# Side-chain swaps in a nanobody designed against a bacterial PIN domain-containing protein

The target was a bacterial PIN domain-containing protein: MRILLDTHAFLWALMEPGQLSSRALGLLEDDSTEIMVSAASAWEIATKSRLGKLPGAKRVVADYPAALHGLGAMQLSITTEHALKAGMWPADHRDPFDRMLAAQSDWEKLPLVSCDPAMEQFDIEVIW

The starting nanobody, numbered sequentially along its chain, was: EVQLVESGGGLVQPGGSLRLSCAASGFGFLFSYMSWVRQAPGKGLEWVATITGVLQYTYYVDSVKGRFTISRDNAKKSLYLQMNSLRAEDTAVYYCARTLRLLQYARDPNYFDHRGQGTLVTVSS

Backbone model:
């Protein structure tokens, strides 16, 4: 099964796995699961870390490839198609990181692992 | 079933080195925090070192800082303790443990989930 982690699920897997639901943790522990982490999450983590909004994440930013490798995650690059879909999506949600994750989830047909109820505004499969 | 199997102990002179190993099975190793704890003859359990799961951050009791290095191989589900500059007071049975709670409890022996027989390290002339 191929899945896309939202940014909080990714950070929790790295630093606070007790915050993951039992379903999310089970997916991440399953060797057959292909874990995708978006470049949008890298952008969000770096931005919020710089702004002082993610105080535990500075080490993740400092060695981001090691974080991906340690989780066995693959980076999902942002394409023009993803960006256009995120920008044009008629949902009311204004957070550009969430819109990008939803667009990538829909375009790539990757279920999104997220506990954020705002993701229900998008017509995507959400797991938690 | 959770299994933790320690190895690598032995007799060594002061100033010597040993490398302990722990083979783990029966649980999600990647997301488990892992620790080494030890029990000297006639004493209670003492926390030695902890390593976190994915990011592999390390923490040590002050008496071993700079001499011991905890590490893990998540692909092999194995935990290690490299012990250098050994001293007589390091003599103990060493146990591999899964930390049952958040990191704040890593130093409290009542919260260690250790199930192996341990491996004896004797530091003596």
């Amino acid at each position: 099964m191929r899945i896309l982690l939202d940014t909080h699920a990714f950070l929790w897997a790295l630093m606070e796995p007790g915050q993951l639901s039992s379903r999310a943790l089970g997916l991440l522990e399953d060797d057959s699961t292909e874990i995708m982490v978006s470049a949008a999450s890298a952008w969000e983590i770096a931005t919020k870390s710089r702004l002082g909004k993610l105080p535990g994440a500075k080490r993740v930013v400092a060695d981001y490839p090691a974080a991906l490798h340690g989780l066995g995650a693959m980076q999902l690059s942002i394409t023009t198609e993803h960006a256009l879909k995120a920008g044009m999506w008629p949902a009311d949600h204004r957070d550009p990181f969430d819109r990008m994750l939803a667009a990538q989830s829909d375009w790539e047909k990757l279920p999104l692992v997220s506990c954020d109820p705002a993701m229900e505004q998008f017509d995507i499969e959400v797991i938690w | 079933e959770v299994q933790l199997v320690e190895s690598g102990g032995g007799l060594v002179q002061p100033g010597g080195s040993l490398r302990l190993s722990c083979a783990a099975s029966g649980f999600g190793f990647l997301f488990s925090y892992m620790s080494w704890v030890r029990q000297a003859p006639g004493k209670g359990l003492e926390w030695v070192a902890t390593i976190t799961g994915v990011l592999q951050y390390t923490y040590y009791v002050d008496s071993v800082k700079g001499r011991f290095t905890i590490s893990r191989d998540n692909a092999k589900k194995s935990l290690y303790l490299q012990m250098n500059s050994l001293r007589a007071e390091d003599t103990a049975v060493y146990y591999c443990a899964r930390t049952l709670r958040l990191l704040q409890y890593a130093r409290d022996p009542n919260y260690f989930d250790h199930r192996g027989q341990g491996t004896l390290v004797t530091v003596s002339s």

Every structure and binding outcome described here came from computational prediction, and none was measured.

## 1. Leucine 55 to tyrosine

With binder leucine 55 swapped to tyrosine, predicted binding appeared diminished relative to the starting design, which remained the template, or best design so far. Leu55, in CDR2, had rested against the target's helical residues Leu14, Met15 and Ala67. The variant could not be placed with confidence, but a bulky ring with a polar tip plausibly suited this nonpolar patch less well.

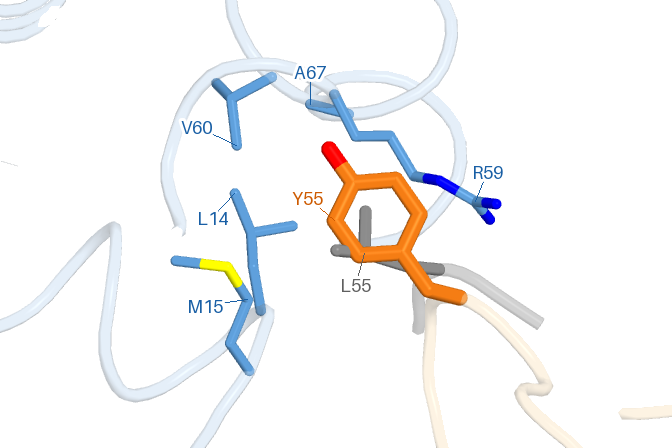
Leucine 55 to tyrosine, with the old side chain in gray, the new one in orange, and target residues including Leu14, Met15 and Ala67 in blue. These views use one predicted model apiece and draw its polar contacts as dashes; the text counts only contacts that most of the models share.

## 2. Leucine 55 to valine

When the binder underwent a swap of leucine 55 to valine, its complex was predicted to form less readily, and the template stood. No reliable pose emerged. Valine is hydrophobic but shorter than leucine, so it may have left the space beside target Leu14 and Met15 underfilled.

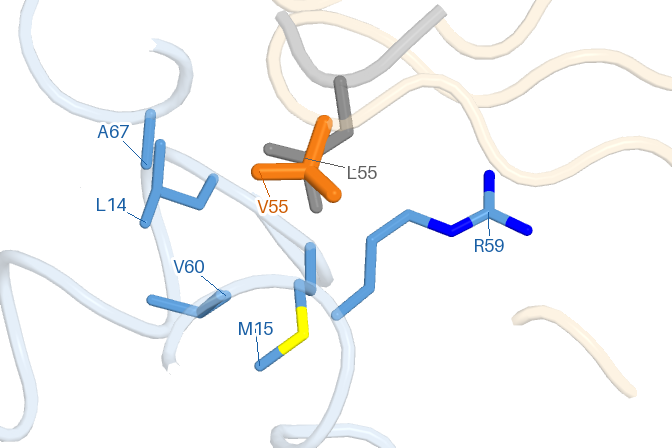
Leucine 55 to valine, beside target Leu14, Met15 and Ala67.

## 3. Tyrosine 57 to glutamate

After the swap of binder tyrosine 57 to glutamate, predicted binding improved, and the variant became the template. Tyr57, in CDR2, had lain against target Arg59. Glu57 kept that contact and added a salt bridge to the same residue. Pairing a negative carboxylate with the positive guanidinium group was the likely source of the gain.

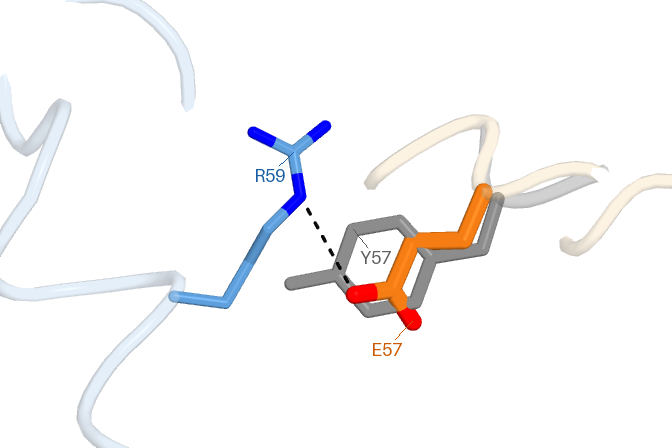
Tyrosine 57 to glutamate, beside target Arg59.

## 4. Leucine 55 to aspartate

With binder leucine 55 changed to aspartate, modelled binding moved sharply downward, and the swap was dropped. The variant had no dependable pose. A short, charged side chain would be costly to strip of water and could hardly replace leucine's hydrophobic contact with target Leu14, Met15 and Ala67.

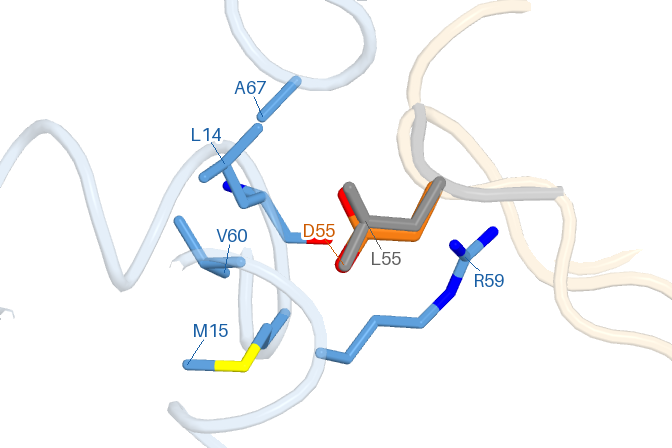
Leucine 55 to aspartate, laid onto the earlier design's pose near target Leu14, Met15 and Ala67.

## 5. Leucine 55 to glutamine

Predicted binding by the leucine 55 to glutamine variant trailed far behind that of the template, which was retained. Its placement on the target was uncertain. Glutamine is uncharged and has ample reach, which suggested that polarity was itself a liability beside target Leu14 and Met15.

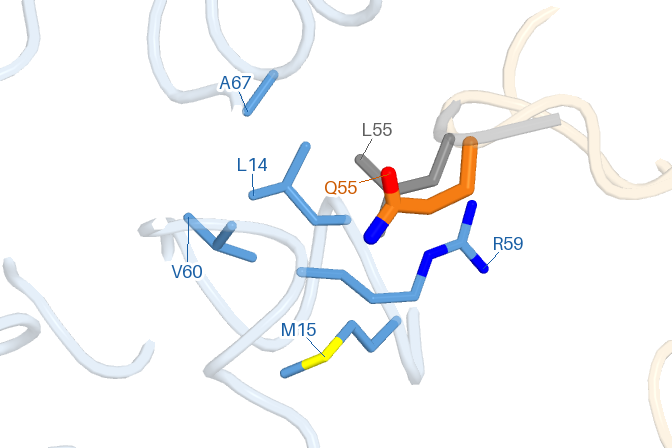
Leucine 55 to glutamine, beside target Leu14, Met15 and Ala67.

## 6. Valine 54 to threonine

With binder valine 54 swapped to threonine, computed binding appeared diminished, and the template kept valine. Val54, in CDR2, had nestled against target Leu14, Gly70 and Leu71. Threonine, similar in shape, preserved these contacts and added hydrogen bonds to the backbone of target Ala13 and Leu14.

The interface also shifted elsewhere. Binder Leu30 met target Leu71, binder Asn74 hydrogen-bonded to the backbone of target Gly70, and binder Lys77 formed a salt bridge with target Asp31. Meanwhile, target Met15 lost its backbone hydrogen bond with binder Tyr33 and its contact with binder Leu55. Those losses, or the cost of burying a hydroxyl, may have outweighed the gains, although the contacts alone did not settle the matter.

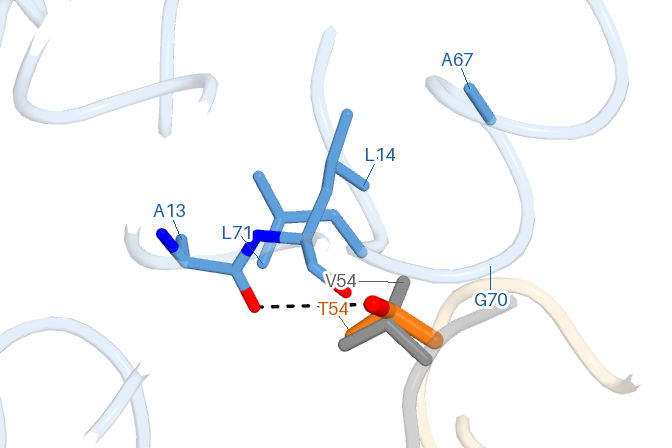
Valine 54 to threonine, among target Ala13, Leu14, Gly70 and Leu71.

## 7. Phenylalanine 31 to tryptophan

Once binder phenylalanine 31 was changed to tryptophan, the complex was expected to form far less readily, and the swap was set aside. Phe31, in CDR1, had sat among target Ala13, Pro17, Leu25, Leu28, Glu29 and Leu71. The variant gave no trustworthy pose, but the larger indole ring probably overfilled this mostly hydrophobic pocket.

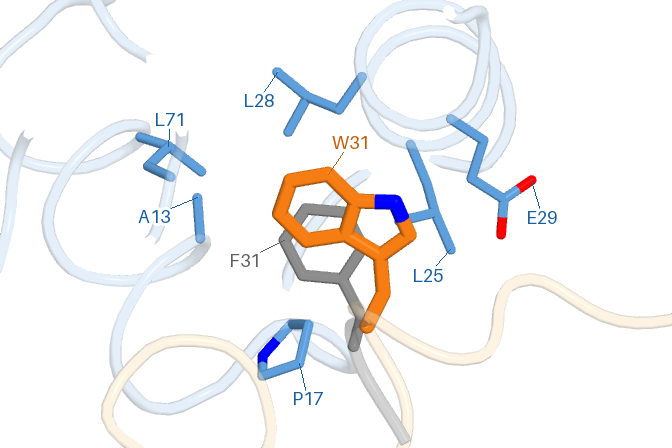
Phenylalanine 31 to tryptophan, among target Ala13, Pro17, Leu25, Leu28, Glu29 and Leu71.

## 8. Glycine 28 to asparagine

After the swap of binder glycine 28 to asparagine, predicted binding was reduced, leaving the template unchanged. Gly28, in CDR1, had only grazed target Glu29, and the variant could not be positioned reliably, so the contacts explained little. The loop may have depended on glycine's small size or backbone freedom.

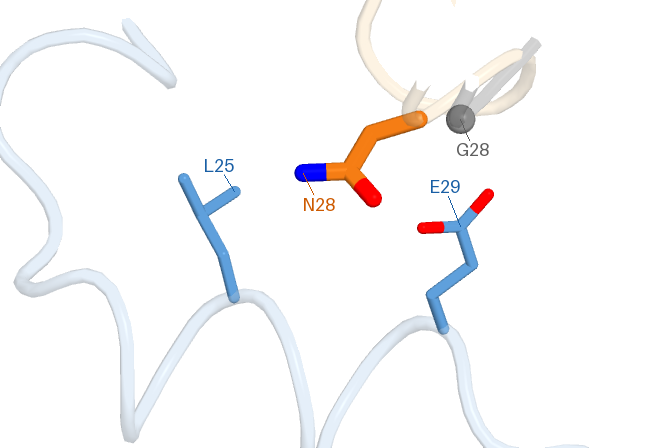
Glycine 28 to asparagine, near target Leu25 and Glu29.

## 9. Leucine 55 to asparagine

On changing binder leucine 55 to asparagine, modelled binding fell far below that of the template, which again stood. No convincing pose was obtained. Asparagine is close to leucine in size and branching, so its polar amide was the probable mismatch with target Leu14, Met15 and Ala67.

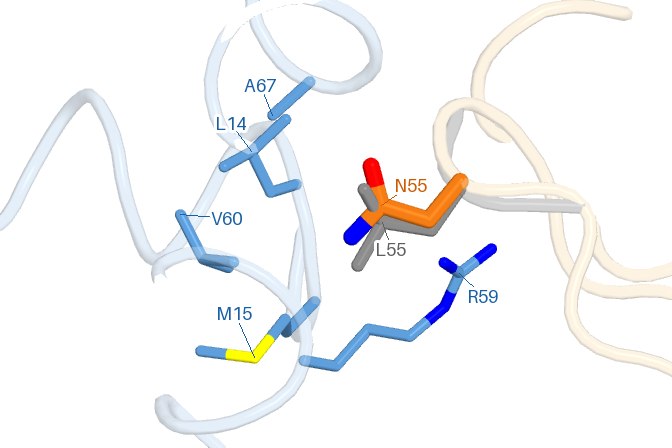
Leucine 55 to asparagine, laid onto the earlier design's pose near target Leu14, Met15 and Ala67.

## 10. Arginine 101 to glycine

Predicted binding by the arginine 101 to glycine variant surpassed that of the template, and the swap was carried forward alongside Glu57. Binder Arg101, in CDR3, had made no lasting contact with the target, whereas Gly101 formed a hydrogen bond from its own backbone to that of target Gly18. Removing the long side chain may have let the loop approach more closely or adopt the geometry this bond required.

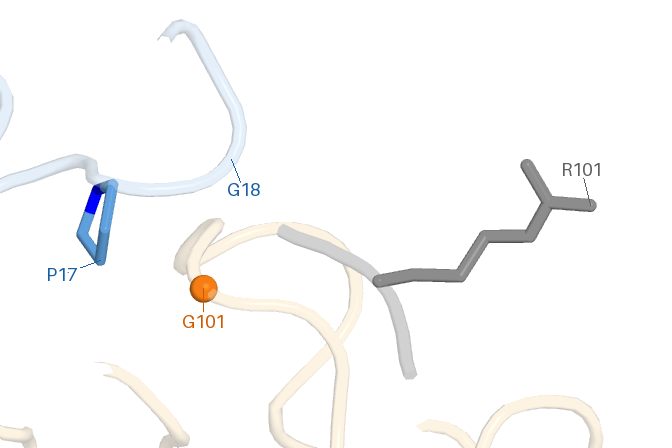
Arginine 101 to glycine, with the old binder laid onto the new pose near target Pro17 and Gly18.

## 11. Leucine 55 to aspartate

When leucine 55 to aspartate was repeated on the updated template, predicted binding appeared greatly diminished, and the swap was discarded. Binder Leu55 had by now added a hydrogen bond from its backbone to target Arg59, while still touching target Leu14, Met15 and Ala67. As in step 4, the variant had no reliable pose, and the change in CDR3 evidently did not offset a charge on this nonpolar patch.

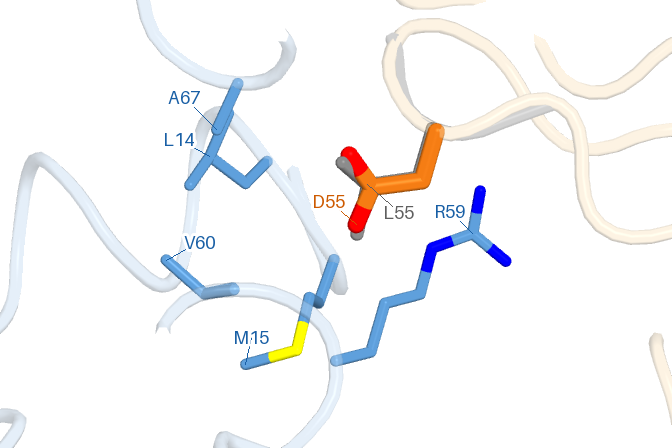
Leucine 55 to aspartate, laid onto the earlier design's pose near target Leu14, Met15, Arg59 and Ala67.

## 12. Leucine 55 to isoleucine

When the binder underwent a swap of leucine 55 to isoleucine, its complex was predicted to form more readily, and Ile55 entered the template. It kept the contacts with target Leu14 and Met15 and the backbone hydrogen bond to target Arg59, but lost touch with target Ala67. The contacts therefore did not explain the gain. Isoleucine matches leucine in size and hydrophobicity, and its branch nearer the backbone may have fitted the surface better or steadied the loop.

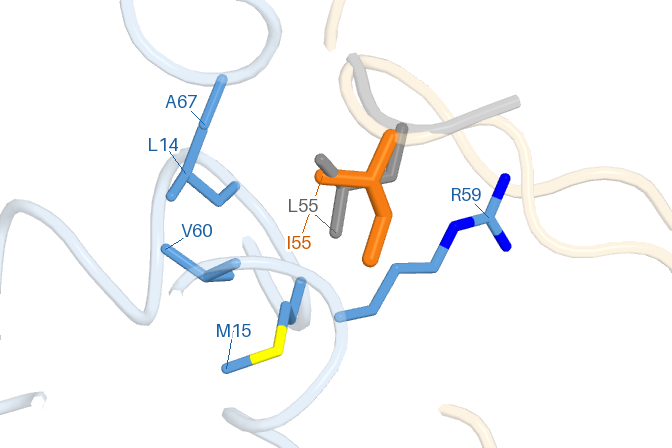
Leucine 55 to isoleucine, beside target Leu14, Met15, Arg59 and Ala67.

## 13. Glutamate 57 to asparagine

After the swap of binder glutamate 57 to asparagine, predicted binding was greatly reduced, and the template kept glutamate. Glu57 had both leaned on target Arg59 and formed a salt bridge with it, whereas the shorter, neutral Asn57 offered only a hydrogen bond. New contacts from binder Ile55 to target Arg59 and Ala67 did not compensate. Together with step 3, this pointed to charge pairing as the main requirement here.

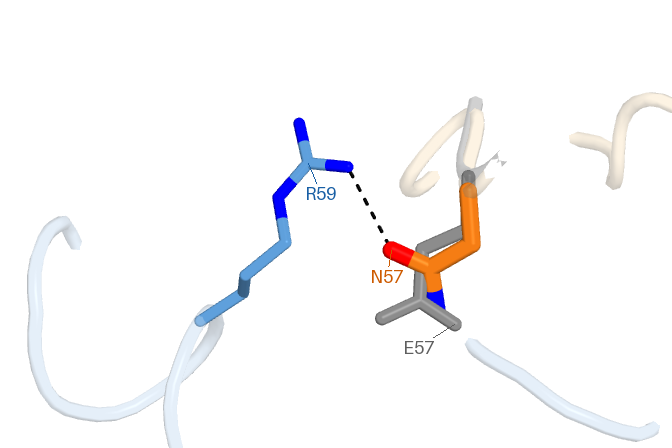
Glutamate 57 to asparagine, beside target Arg59.

## 14. Phenylalanine 31 to leucine

With binder phenylalanine 31 changed to leucine, modelled binding moved steeply downward, and the swap was rejected. Leu31 still reached target Pro17, Leu25, Leu28 and Glu29, but no longer Ala13 or Leu71. Since tryptophan had also fared poorly, the pocket seemed to need the size and flat shape of a phenyl ring as well as its hydrophobicity.

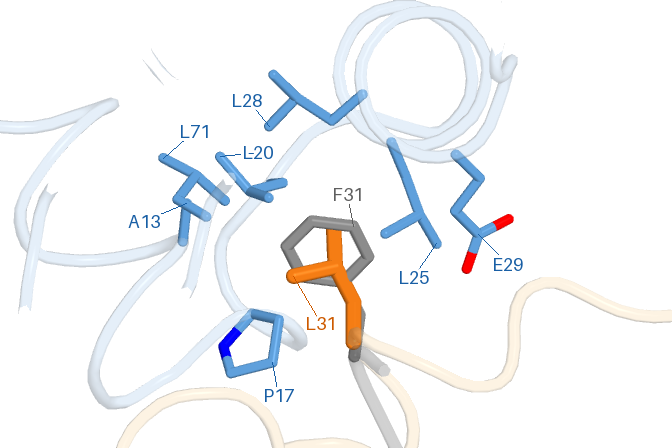
Phenylalanine 31 to leucine, among target Ala13, Pro17, Leu25, Leu28, Glu29 and Leu71.

## 15. Tyrosine 33 to phenylalanine

Predicted binding by the tyrosine 33 to phenylalanine variant surpassed that of the template, and the swap was kept. Binder Tyr33, in CDR1, had touched target Pro17 and hydrogen-bonded to the backbone of target Met15. Phe33, lacking the hydroxyl, retained only the proline contact, while binder Leu103 replaced Leu102 against target Glu16. The contacts gave no clear reason for the gain, though the lost hydrogen bond may not have repaid the cost of taking the hydroxyl out of water.

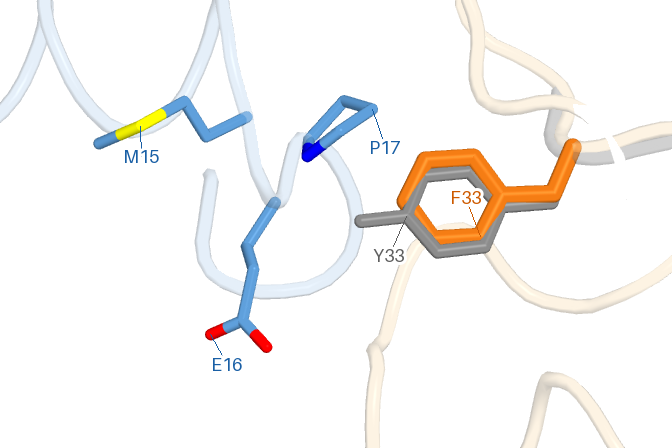
Tyrosine 33 to phenylalanine, beside target Met15, Glu16 and Pro17.

## The resulting design and the target's preferences

The best design overall combined tyrosine 33 to phenylalanine, leucine 55 to isoleucine, tyrosine 57 to glutamate and arginine 101 to glycine. It ranked far above the start in predicted binding, and its interface was modelled with confidence.

Its sequence was: EVQLVESGGGLVQPGGSLRLSCAASGFGFLFSFMSWVRQAPGKGLEWVATITGVIQETYYVDSVKGRFTISRDNAKKSLYLQMNSLRAEDTAVYYCARTLGLLQYARDPNYFDHRGQGTLVTVSS

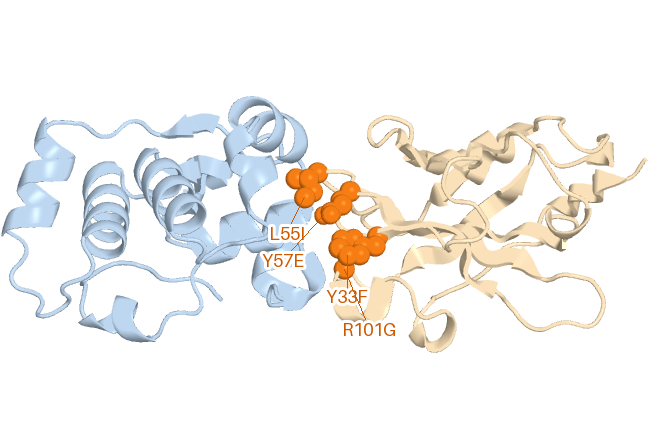
The whole final complex, with the target in pale blue, the binder in pale orange, and side chains that differ from the start as orange spheres.

The predictions favored a closely fitted hydrophobic core on the target's helices. Binder Phe31 filled the pocket bounded by target Ala13, Pro17, Leu25, Leu28, Glu29 and Leu71. Binder Val54 covered target Leu14, Gly70 and Leu71, and binder position 55 did best with a leucine-sized aliphatic side chain, preferably isoleucine, against target Leu14 and Met15.

Around that core, they favored glutamate at binder position 57 to pair with target Arg59, and phenylalanine at binder position 33 against target Pro17. Glycine at binder position 101 allowed a backbone hydrogen bond to target Gly18. Its neighbors were never varied, but binder Leu102 lay against target Gly18 and Gln19, and binder Leu103 both touched target Glu16 and hydrogen-bonded to it through the binder backbone.

On the binder, the predictions argued against polar, acidic, smaller or aromatic side chains at position 55, threonine at 54, a larger or smaller residue at 31, asparagine in place of Gly28, and loss of the negative charge at 57.